# A nanobody on the helical surface of a bacterial TIR domain

The surface covered by this nanobody is a largely helical patch on a TIR domain-containing protein from Gammaproteobacteria, where acidic side chains lie beside aromatic and aliphatic ones.

Target: MYEKNESRVFISHSSKDKELIVNPMNSYFQANDIATWLDSYEIDYGDNIYLKVNEGIENSDVGLFVLTDNFFDSESGWPLSEFSTFFMEMMKSNKKVLMINAGVSPDKMHAMMKSYKYLTWNNSSALPEIANAVKRVLSA

Starting nanobody: QVQLVESGGGLVQAEGSLRLSCLVSGDYSSPAVLGWYRQAPGKQREFVARIIWRNITFYADSVRGRFTISKDNSKKTLYLQMGSLQPEDTAVYYCRLVYRGDYWGQGTQVTVSS

Modelled complex:
């Protein structure tokens, strides 16, 4: 069982993105004193995504969502419309959540871009800006 | 140690309404994922609606606007209010809870006649 006071940031991501995106991001966060909870998901039947996200969000100060084509995969990922609704409801409830676009097409992002802000990952050079954004949310 | 019992199914005319209930017995105390699925003869079980923590609800496109999921925590009961029913809604409806485990009810038959 994880205690909330040991993790500041929950990183929701597809397991397929762990090696190339999330592991470097986590290493950077650790080096900058940002404690993380990594919880990836694989093929589940929709409902297990919410169980894992619920645990991560409720046991962390900030939810960080790494958006990729794998994250929204039609067989193993989060349905786009459900994620959009979920994120909107988190913002309405004042939960601290951030999106990182790490490869989702502009058309899909425009469908989700209502009044939401997001960060962009093209490569690890984005990590300073991402870490600074996370630190600002943690200190708010 | 968690059991789910559905009720409220039956035969109804097209454009009619039904309210399904799912009584959840046993010990759970944290936010859970509660949902409804259905299975028509010869088809795979399909998602209908779910309610997750903070009362966030999701619906399959085929039922959006016609069905409403809700829960009453004091009665430990999950509901599905089904309106504007059509013959293609005919199926066995299953209640599901995801909480430390994955639990399903026995199902309740809904039959919509034209």
């Amino acid at each position: 069982m994880y205690e909330k006071n040991e993790s500041r940031v929950f990183i929701s991501h597809s397991s397929k993105d762990k090696e190339l995106i999330v592991n470097p991001m986590n290493s950077y966060f650790q080096a900058n004193d940002i404690a993380t909870w990594l919880d990836s998901y694989e093929i589940d039947y929709g409902d297990n995504i919410y169980l894992k996200v619920n645990e991560g969000i409720e046991n962390s100060d900030v939810g960080l969502f790494v958006l990729t084509d794998n994250f929204f995969d039609s067989e193993s990922g989060w349905p786009l419309s459900e994620f959009s609704t979920f994120f909107m409801e988190m913002m309405k409830s004042n939960k601290k959540v951030l999106m990182i676009n790490a490869g989702v097409s502009p058309d899909k992002m425009h469908a989700m871009m209502k009044s939401y802000k997001y960060l962009t990952w093209n490569n690890s050079s984005a990590l300073p800006e991402i870490a600074n954004a996370v630190k600002r949310v943690l200190s708010a | 140690q968690v059991q789910l019992v559905e009720s409220g199914g039956g035969l109804v005319q097209a454009e009619g309404s039904l309210r399904l209930s799912c009584l959840v017995s046993g010990d759970y105390s944290s936010p859970a994922v509660l949902g409804w699925y259905r299975q028509a003869p010869g088809k795979q079980r399909e998602f209908v609606a779910r309610i997750i923590w903070r009362n966030i609800t999701f619906y399959a496109d085929s039922v959006r606007g016609r069905f409403t999921i809700s829960k009453d925590n004091s009665k430990k009961t999950l509901y599905l209010q089904m309106g504007s029913l059509q013959p293609e809604d005919t199926a066995v409806y299953y209640c599901r809870l995801v909480y430390r485990g994955d639990y399903w009810g026995q199902g309740t038959q809904v039959t919509v006649s034209s």

All structures were computed, and every effect on binding is a judgment from a predicted interface, not a measurement. Numbering runs sequentially along each chain and follows no antibody scheme. Each variant was built on the best design so far, called the baseline, and compared with it.

## 1. R54->V and I56->H

In the prediction, R54->V with I56->H appeared to impair binding. In CDR2, R54 had sat near the like charge of target K95, while I56 lay against target E89. The variant had no reliable docked position, so any relief of repulsion could not be separated from the cost of a polar ring at 56. Neither substitution was kept.

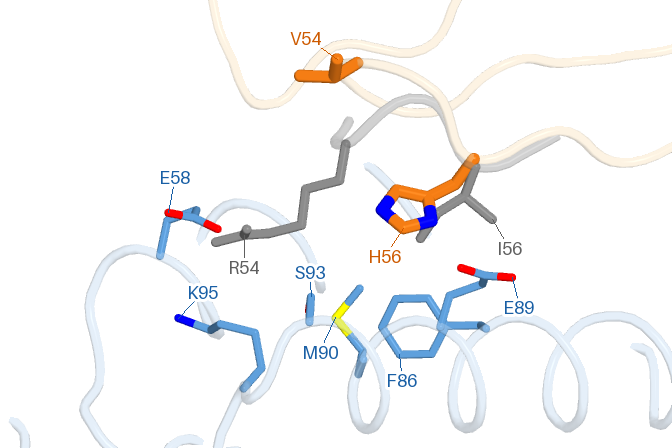
R54->V and I56->H overlaid on the baseline pose near target E89 and K95, with old side chains gray, new ones orange and target residues blue. Here and below, any dashes link polar atoms that lie close in one sampled model; the description keeps to bonds found in a majority of the models.

## 2. R54->D, I56->Y and F58->R

Think of R54->D, I56->Y and F58->R together as a predicted downgrade. Aspartate could in principle complement target K95, but the variant also lost the CDR2 ring of F58, which had rested on target Y50, E82 and T85. No dependable complex emerged to single out a cause, and the baseline stood.

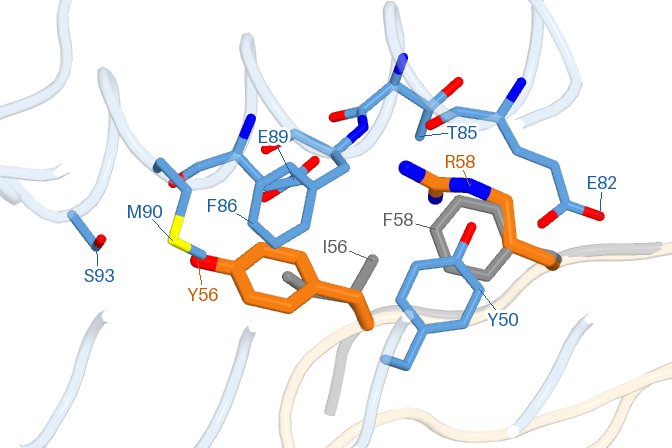
I56->Y and F58->R overlaid on the baseline pose beside target Y50, E82, T85 and E89.

## 3. W53->F

The computed outcome of W53->F was a loss of binding. This CDR2 tryptophan had contacted target V53, N54, F86 and M90 and hydrogen-bonded to N54. Phenylalanine is smaller and has no hydrogen-bond donor in its ring, which may have mattered in this background. The binding mode became uncertain, and tryptophan stayed.

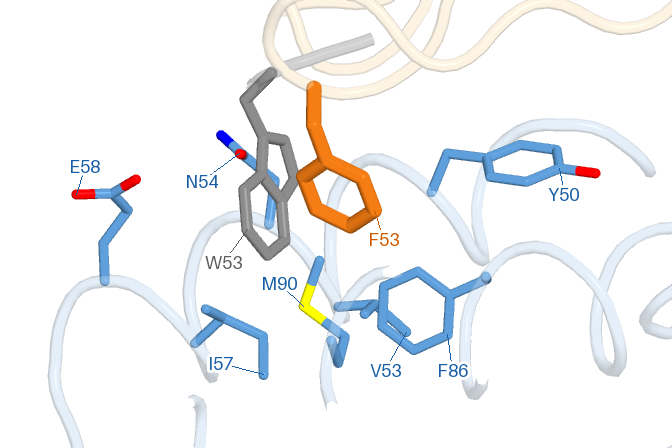
W53->F among target V53, N54, F86 and M90.

## 4. V33->D, R50->D and I52->E

The variant combining V33->D, R50->D and I52->E showed a loss in predicted affinity. In CDR2, R50 had formed salt bridges with target D47 and E82, and I52 had touched target Y50 and F86. V33 in CDR1 had met target D47 and Y50. Carboxylates facing this acidic and aromatic surface were probably repelled or poorly solvated. The variant found no convincing placement and was dropped.

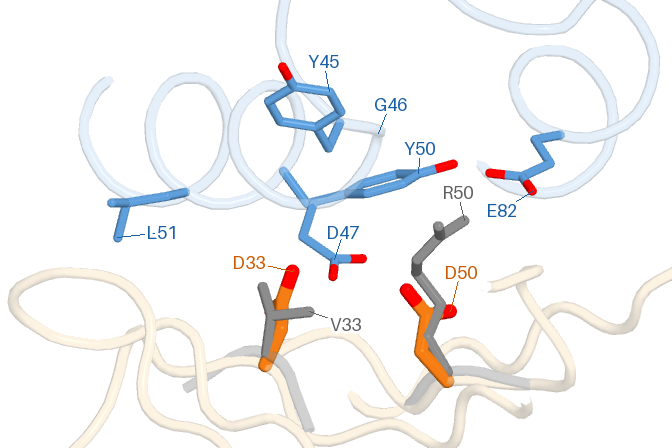
V33->D and R50->D overlaid on the baseline pose near target D47, Y50 and E82.

## 5. V98->Y and R100->Y

Modelled with the target, the variant carrying V98->Y and R100->Y was seemingly a stronger binder. In CDR3, V98 had reached only target L51, and R100 had made no stable contact. Y98 spread across target D47, N48 and L51 and hydrogen-bonded to N48, while Y100 and the unchanged Y99 also settled against L51.

Elsewhere, binder W53 exchanged its hydrogen bond to target N54 for one to the backbone of target Y50. Target D47 lost its hydrogen bond from framework Y37 and its packing against binder R96. Broader aromatic cover of the target leucine plausibly outweighed these losses, and the pair entered the baseline.

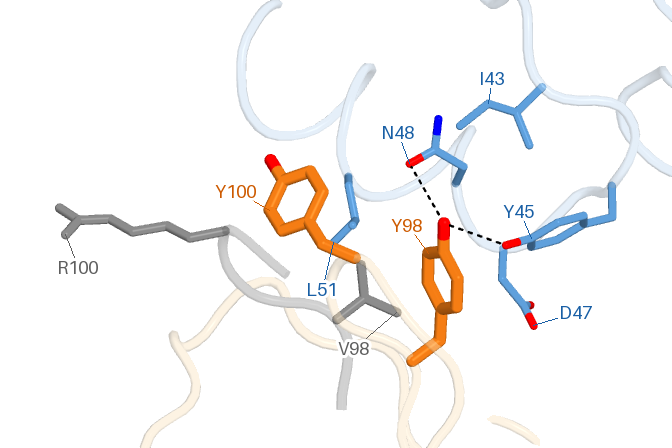
V98->Y and R100->Y beside target D47, N48 and L51.

## 6. L34->M, W53->F and R54->M

The prediction for L34->M, W53->F and R54->M together was improved binding. Position 34 in CDR1 had no lasting target contact before or after. F53 gave up the tryptophan's backbone hydrogen bond and its contact with target M90, but lay against target Y50, V53, N54, I57 and F86. R54, which by then formed a salt bridge with target E58, gave way to a methionine resting on target M90 and K95.

W53->F alone had been unfavorable earlier, so its effect probably depended on context, whether the new CDR3 or the neighboring methionine taking over M90. All three substitutions were carried forward.

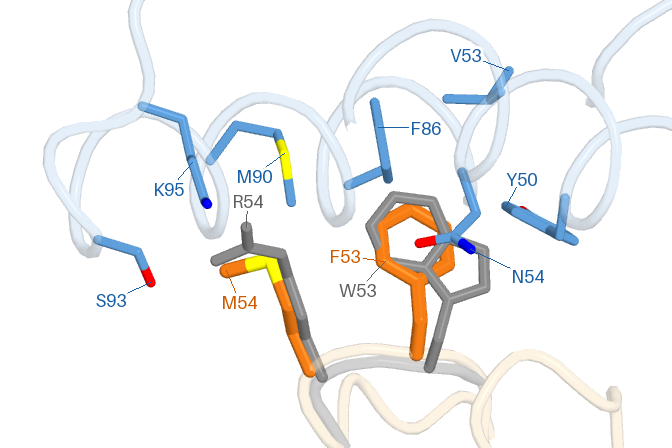
W53->F and R54->M near target Y50, F86, M90 and K95.

## 7. F53->S, Y98->N and Y99->V

F53->S, Y98->N and Y99->V appeared to impair modelled binding severely. Together they removed the CDR2 ring from the patch around target I57 and F86 and stripped CDR3 rings from target L51. The smaller replacements presumably covered too little nonpolar surface. No credible complex was predicted, and the set was discarded.

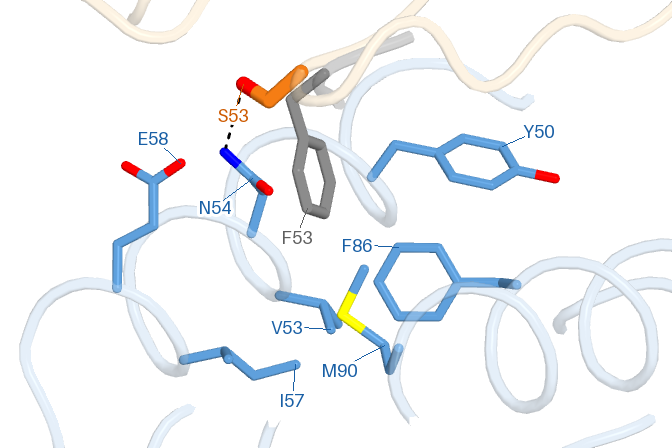
F53->S facing target Y50, V53, I57 and F86.

## 8. F58->A

Think of F58->A as a major downgrade to predicted binding. A methyl group could hardly span target Y50, E82 and T85 as the phenyl ring had, and the nanobody lost its well-defined placement. This lone substitution suggested that the ring was a principal support of the interface. F58 was retained.

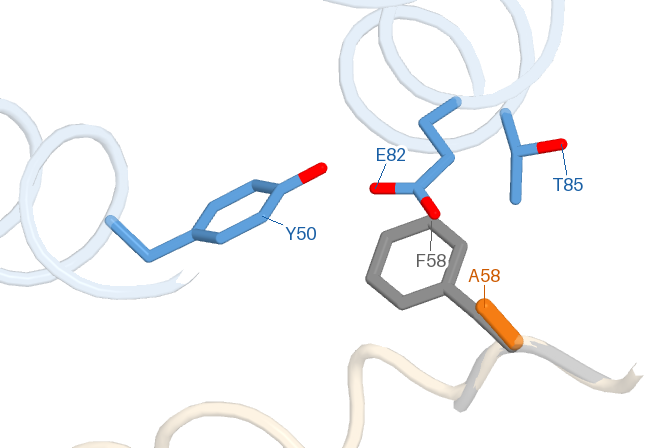
F58->A overlaid on the baseline pose beside target Y50, E82 and T85.

## 9. Y99->L

The modelled outcome of Y99->L was a loss of binding. Leucine only grazed target L51, where tyrosine had packed, and binder Y100 lost its contact with L51 too. New contacts from binder A32 to target N54 and binder V33 to target Y50, with a restored hydrogen bond from Y37 to target D47, apparently did not compensate. Y99 stayed, perhaps serving partly to position its neighbor.

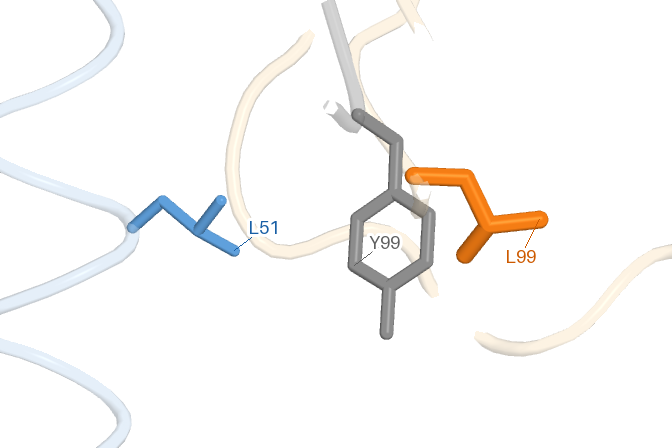
Y99->L next to target L51.

## 10. F53->Y

Variant F53->Y showed a large loss in computed affinity and had no trustworthy pose. The only addition was a hydroxyl on the ring lying against target V53, I57 and F86. Since the bulkier tryptophan had been accommodated earlier, size alone was an unlikely cause; a polar group at the ring's tip may have been buried without a partner. Phenylalanine remained.

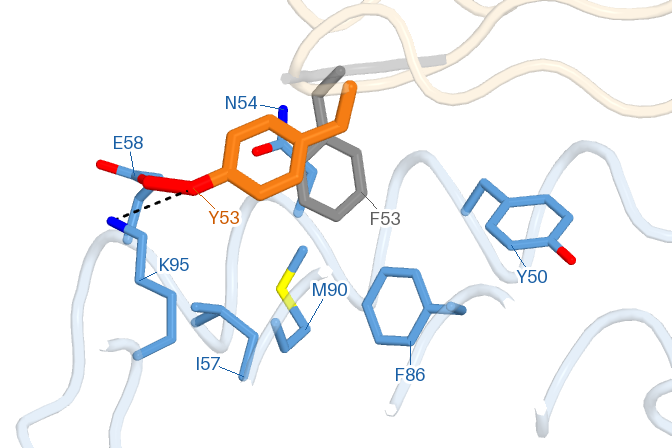
F53->Y among target Y50, N54, I57 and F86.

## 11. P31->Q

The P31->Q variant, modelled with the target, was seemingly little different as a binder. The CDR1 proline had only brushed target L51 and N54, whereas glutamine hydrogen-bonded to N54. Such a bond at an interface edge may merely replace one to water. The baseline kept proline.

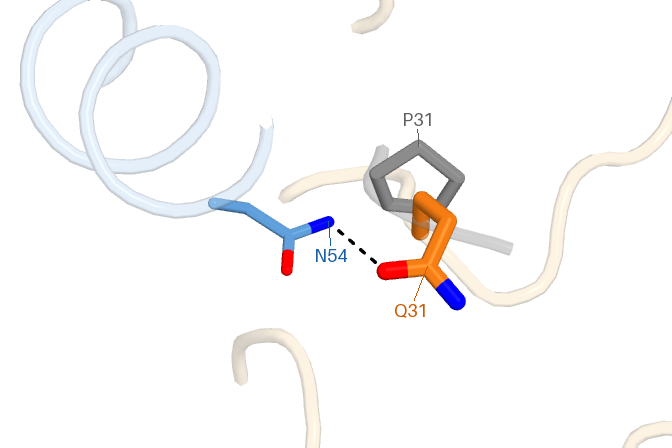
P31->Q next to target N54.

## 12. I52->K, R96->F and Y99->F

The prediction for I52->K, R96->F and Y99->F was strongly impaired binding. The variant put a charge where I52 had met target Y50, removed the salt bridge from R96 in CDR3 to target D47, and took the hydroxyl from Y99 beside target L51. The charge changes seemed the likelier causes, but none was isolated and the docking was unreliable. The baseline held.

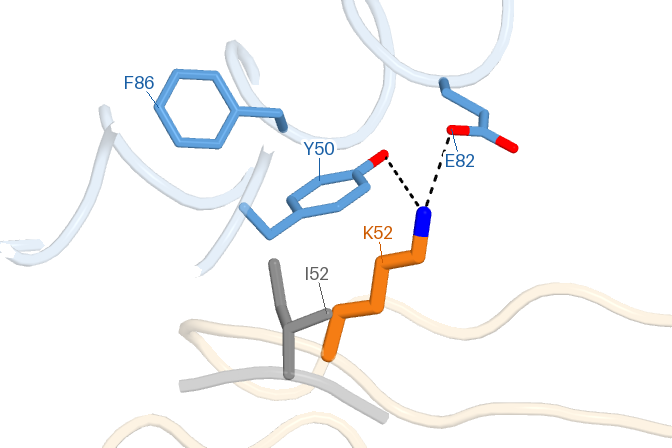
I52->K near target Y50, E82 and F86.

## 13. V33->Y, I56->W and R96->T

V33->Y, I56->W and R96->T appeared to weaken predicted binding greatly. Large rings replaced V33, against target D47 and L51, and I56, against target F86 and E89, while threonine could not reproduce the salt bridge to D47. Crowding or lost charge pairing could each explain why no settled complex formed. None was adopted.

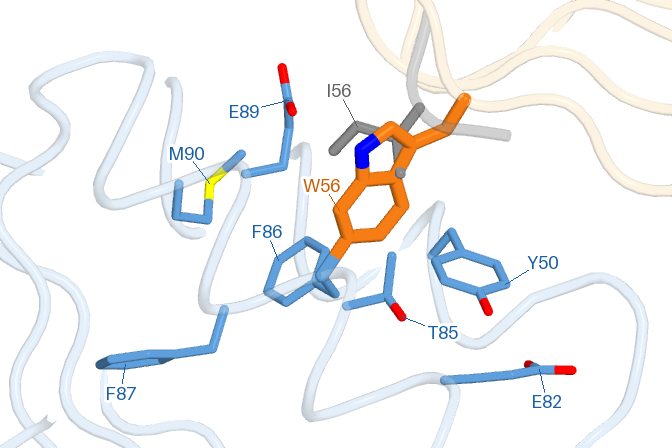
I56->W near target T85, F86, E89 and M90.

## 14. I56->L

Think of I56->L as a steep downgrade to computed binding. Leucine matches isoleucine in size and nonpolar character, yet the binding mode became uncertain. The fit against target F86 and E89, or the conformation of CDR2, may have depended on isoleucine's branch near the backbone. I56 was kept.

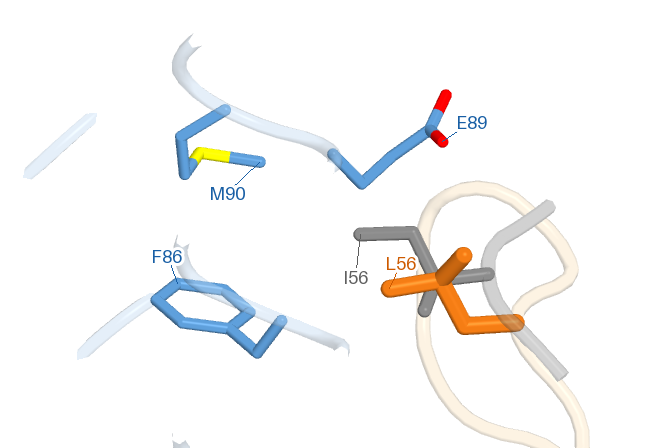
I56->L beside target F86, E89 and M90.

## 15. R50->K

The predicted outcome of R50->K was an improvement in binding. Lysine made the same salt bridges to target D47 and E82 as arginine, so the contacts did not explain the gain. Its more compact charged group may have fitted better between the acids. K50 joined the baseline.

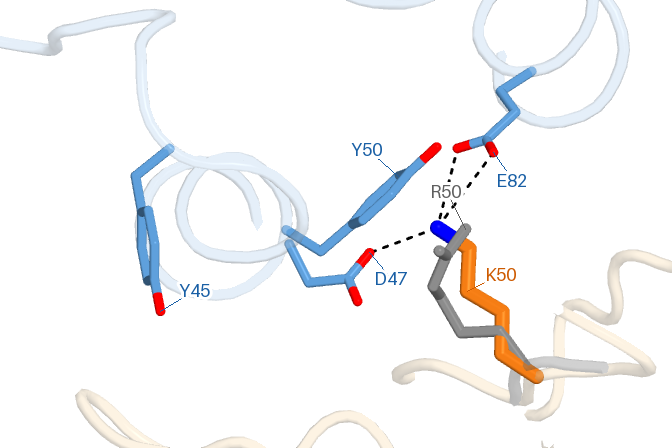
R50->K near target D47, Y50 and E82.

## 16. F53->L, Y98->V and Y100->R

The variant combining F53->L, Y98->V and Y100->R showed a large loss in predicted affinity. L53 kept target Y50 and N54 but no longer reached V53, I57 or F86. With the starting CDR3 restored, V98 only skimmed target D47 and L51, and R100 scarcely met L51.

Binder Y99 also came away from L51, and binder F58 from target Y50. Binder A32 and V33 gained contacts with target L51 and Y50, respectively, apparently too little to replace the aromatic packing. The baseline was unchanged.

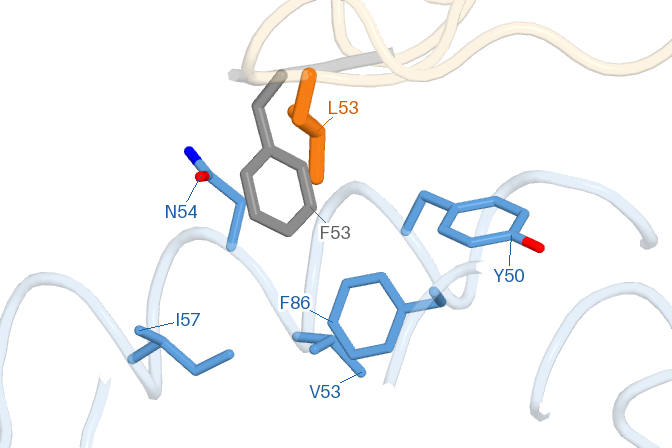
F53->L facing target Y50, V53, N54, I57 and F86.

## 17. P31->L and I52->L

Modelled with the target, the variant carrying P31->L and I52->L was seemingly a much weaker binder. L31 still only brushed target L51 and N54, and L52 still lay against target Y50. The unchanged binder F53, however, lost contact with target Y50, V53 and I57. One or both substitutions probably displaced that ring, and neither was kept.

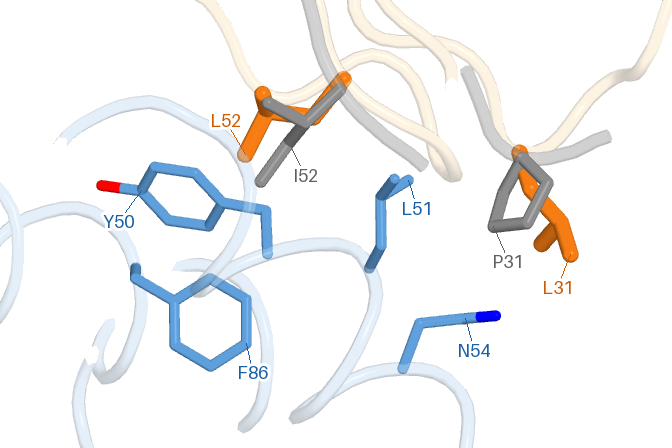
P31->L and I52->L near target Y50, L51, N54 and F86.

## What the target asks of a binder

The best design was the baseline set by variant 15, carrying L34->M, R50->K, W53->F, R54->M, V98->Y and R100->Y. Its predicted binding was far better than that of the starting nanobody, and its interface was modelled with confidence.

Best design: QVQLVESGGGLVQAEGSLRLSCLVSGDYSSPAVMGWYRQAPGKQREFVAKIIFMNITFYADSVRGRFTISKDNSKKTLYLQMGSLQPEDTAVYYCRLYYYGDYWGQGTQVTVSS

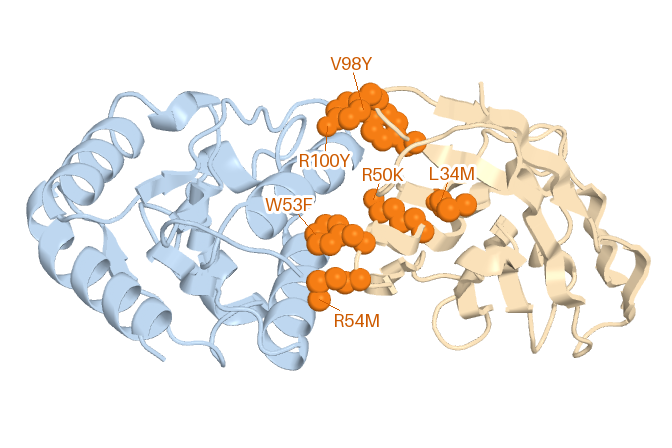
The whole final complex, with the target pale blue, the binder pale orange and side chains that differ from the start as orange spheres.

The predictions favor positive charge opposite the target's acids: lysine at binder position 50 for D47 and E82, and arginine at 96 for D47. They favor phenylalanine at 58 across target Y50, E82 and T85, and tyrosines at 98 to 100 around target L51. Phenylalanine at 53 suited the patch formed by target Y50, V53, I57 and F86 in a design that also had those tyrosines and methionines at 34 and 54. Isoleucines at 52 and 56 and valine at 33 completed the packing, while a hydrogen bond from position 31 added no clear benefit.

The predictions argue against carboxylates facing the acidic patch, smaller side chains in place of the interface rings, and tyrosine at 53. Even an exchange of isoleucine for leucine was unfavorable at 56, so shape appeared to matter along with chemical class.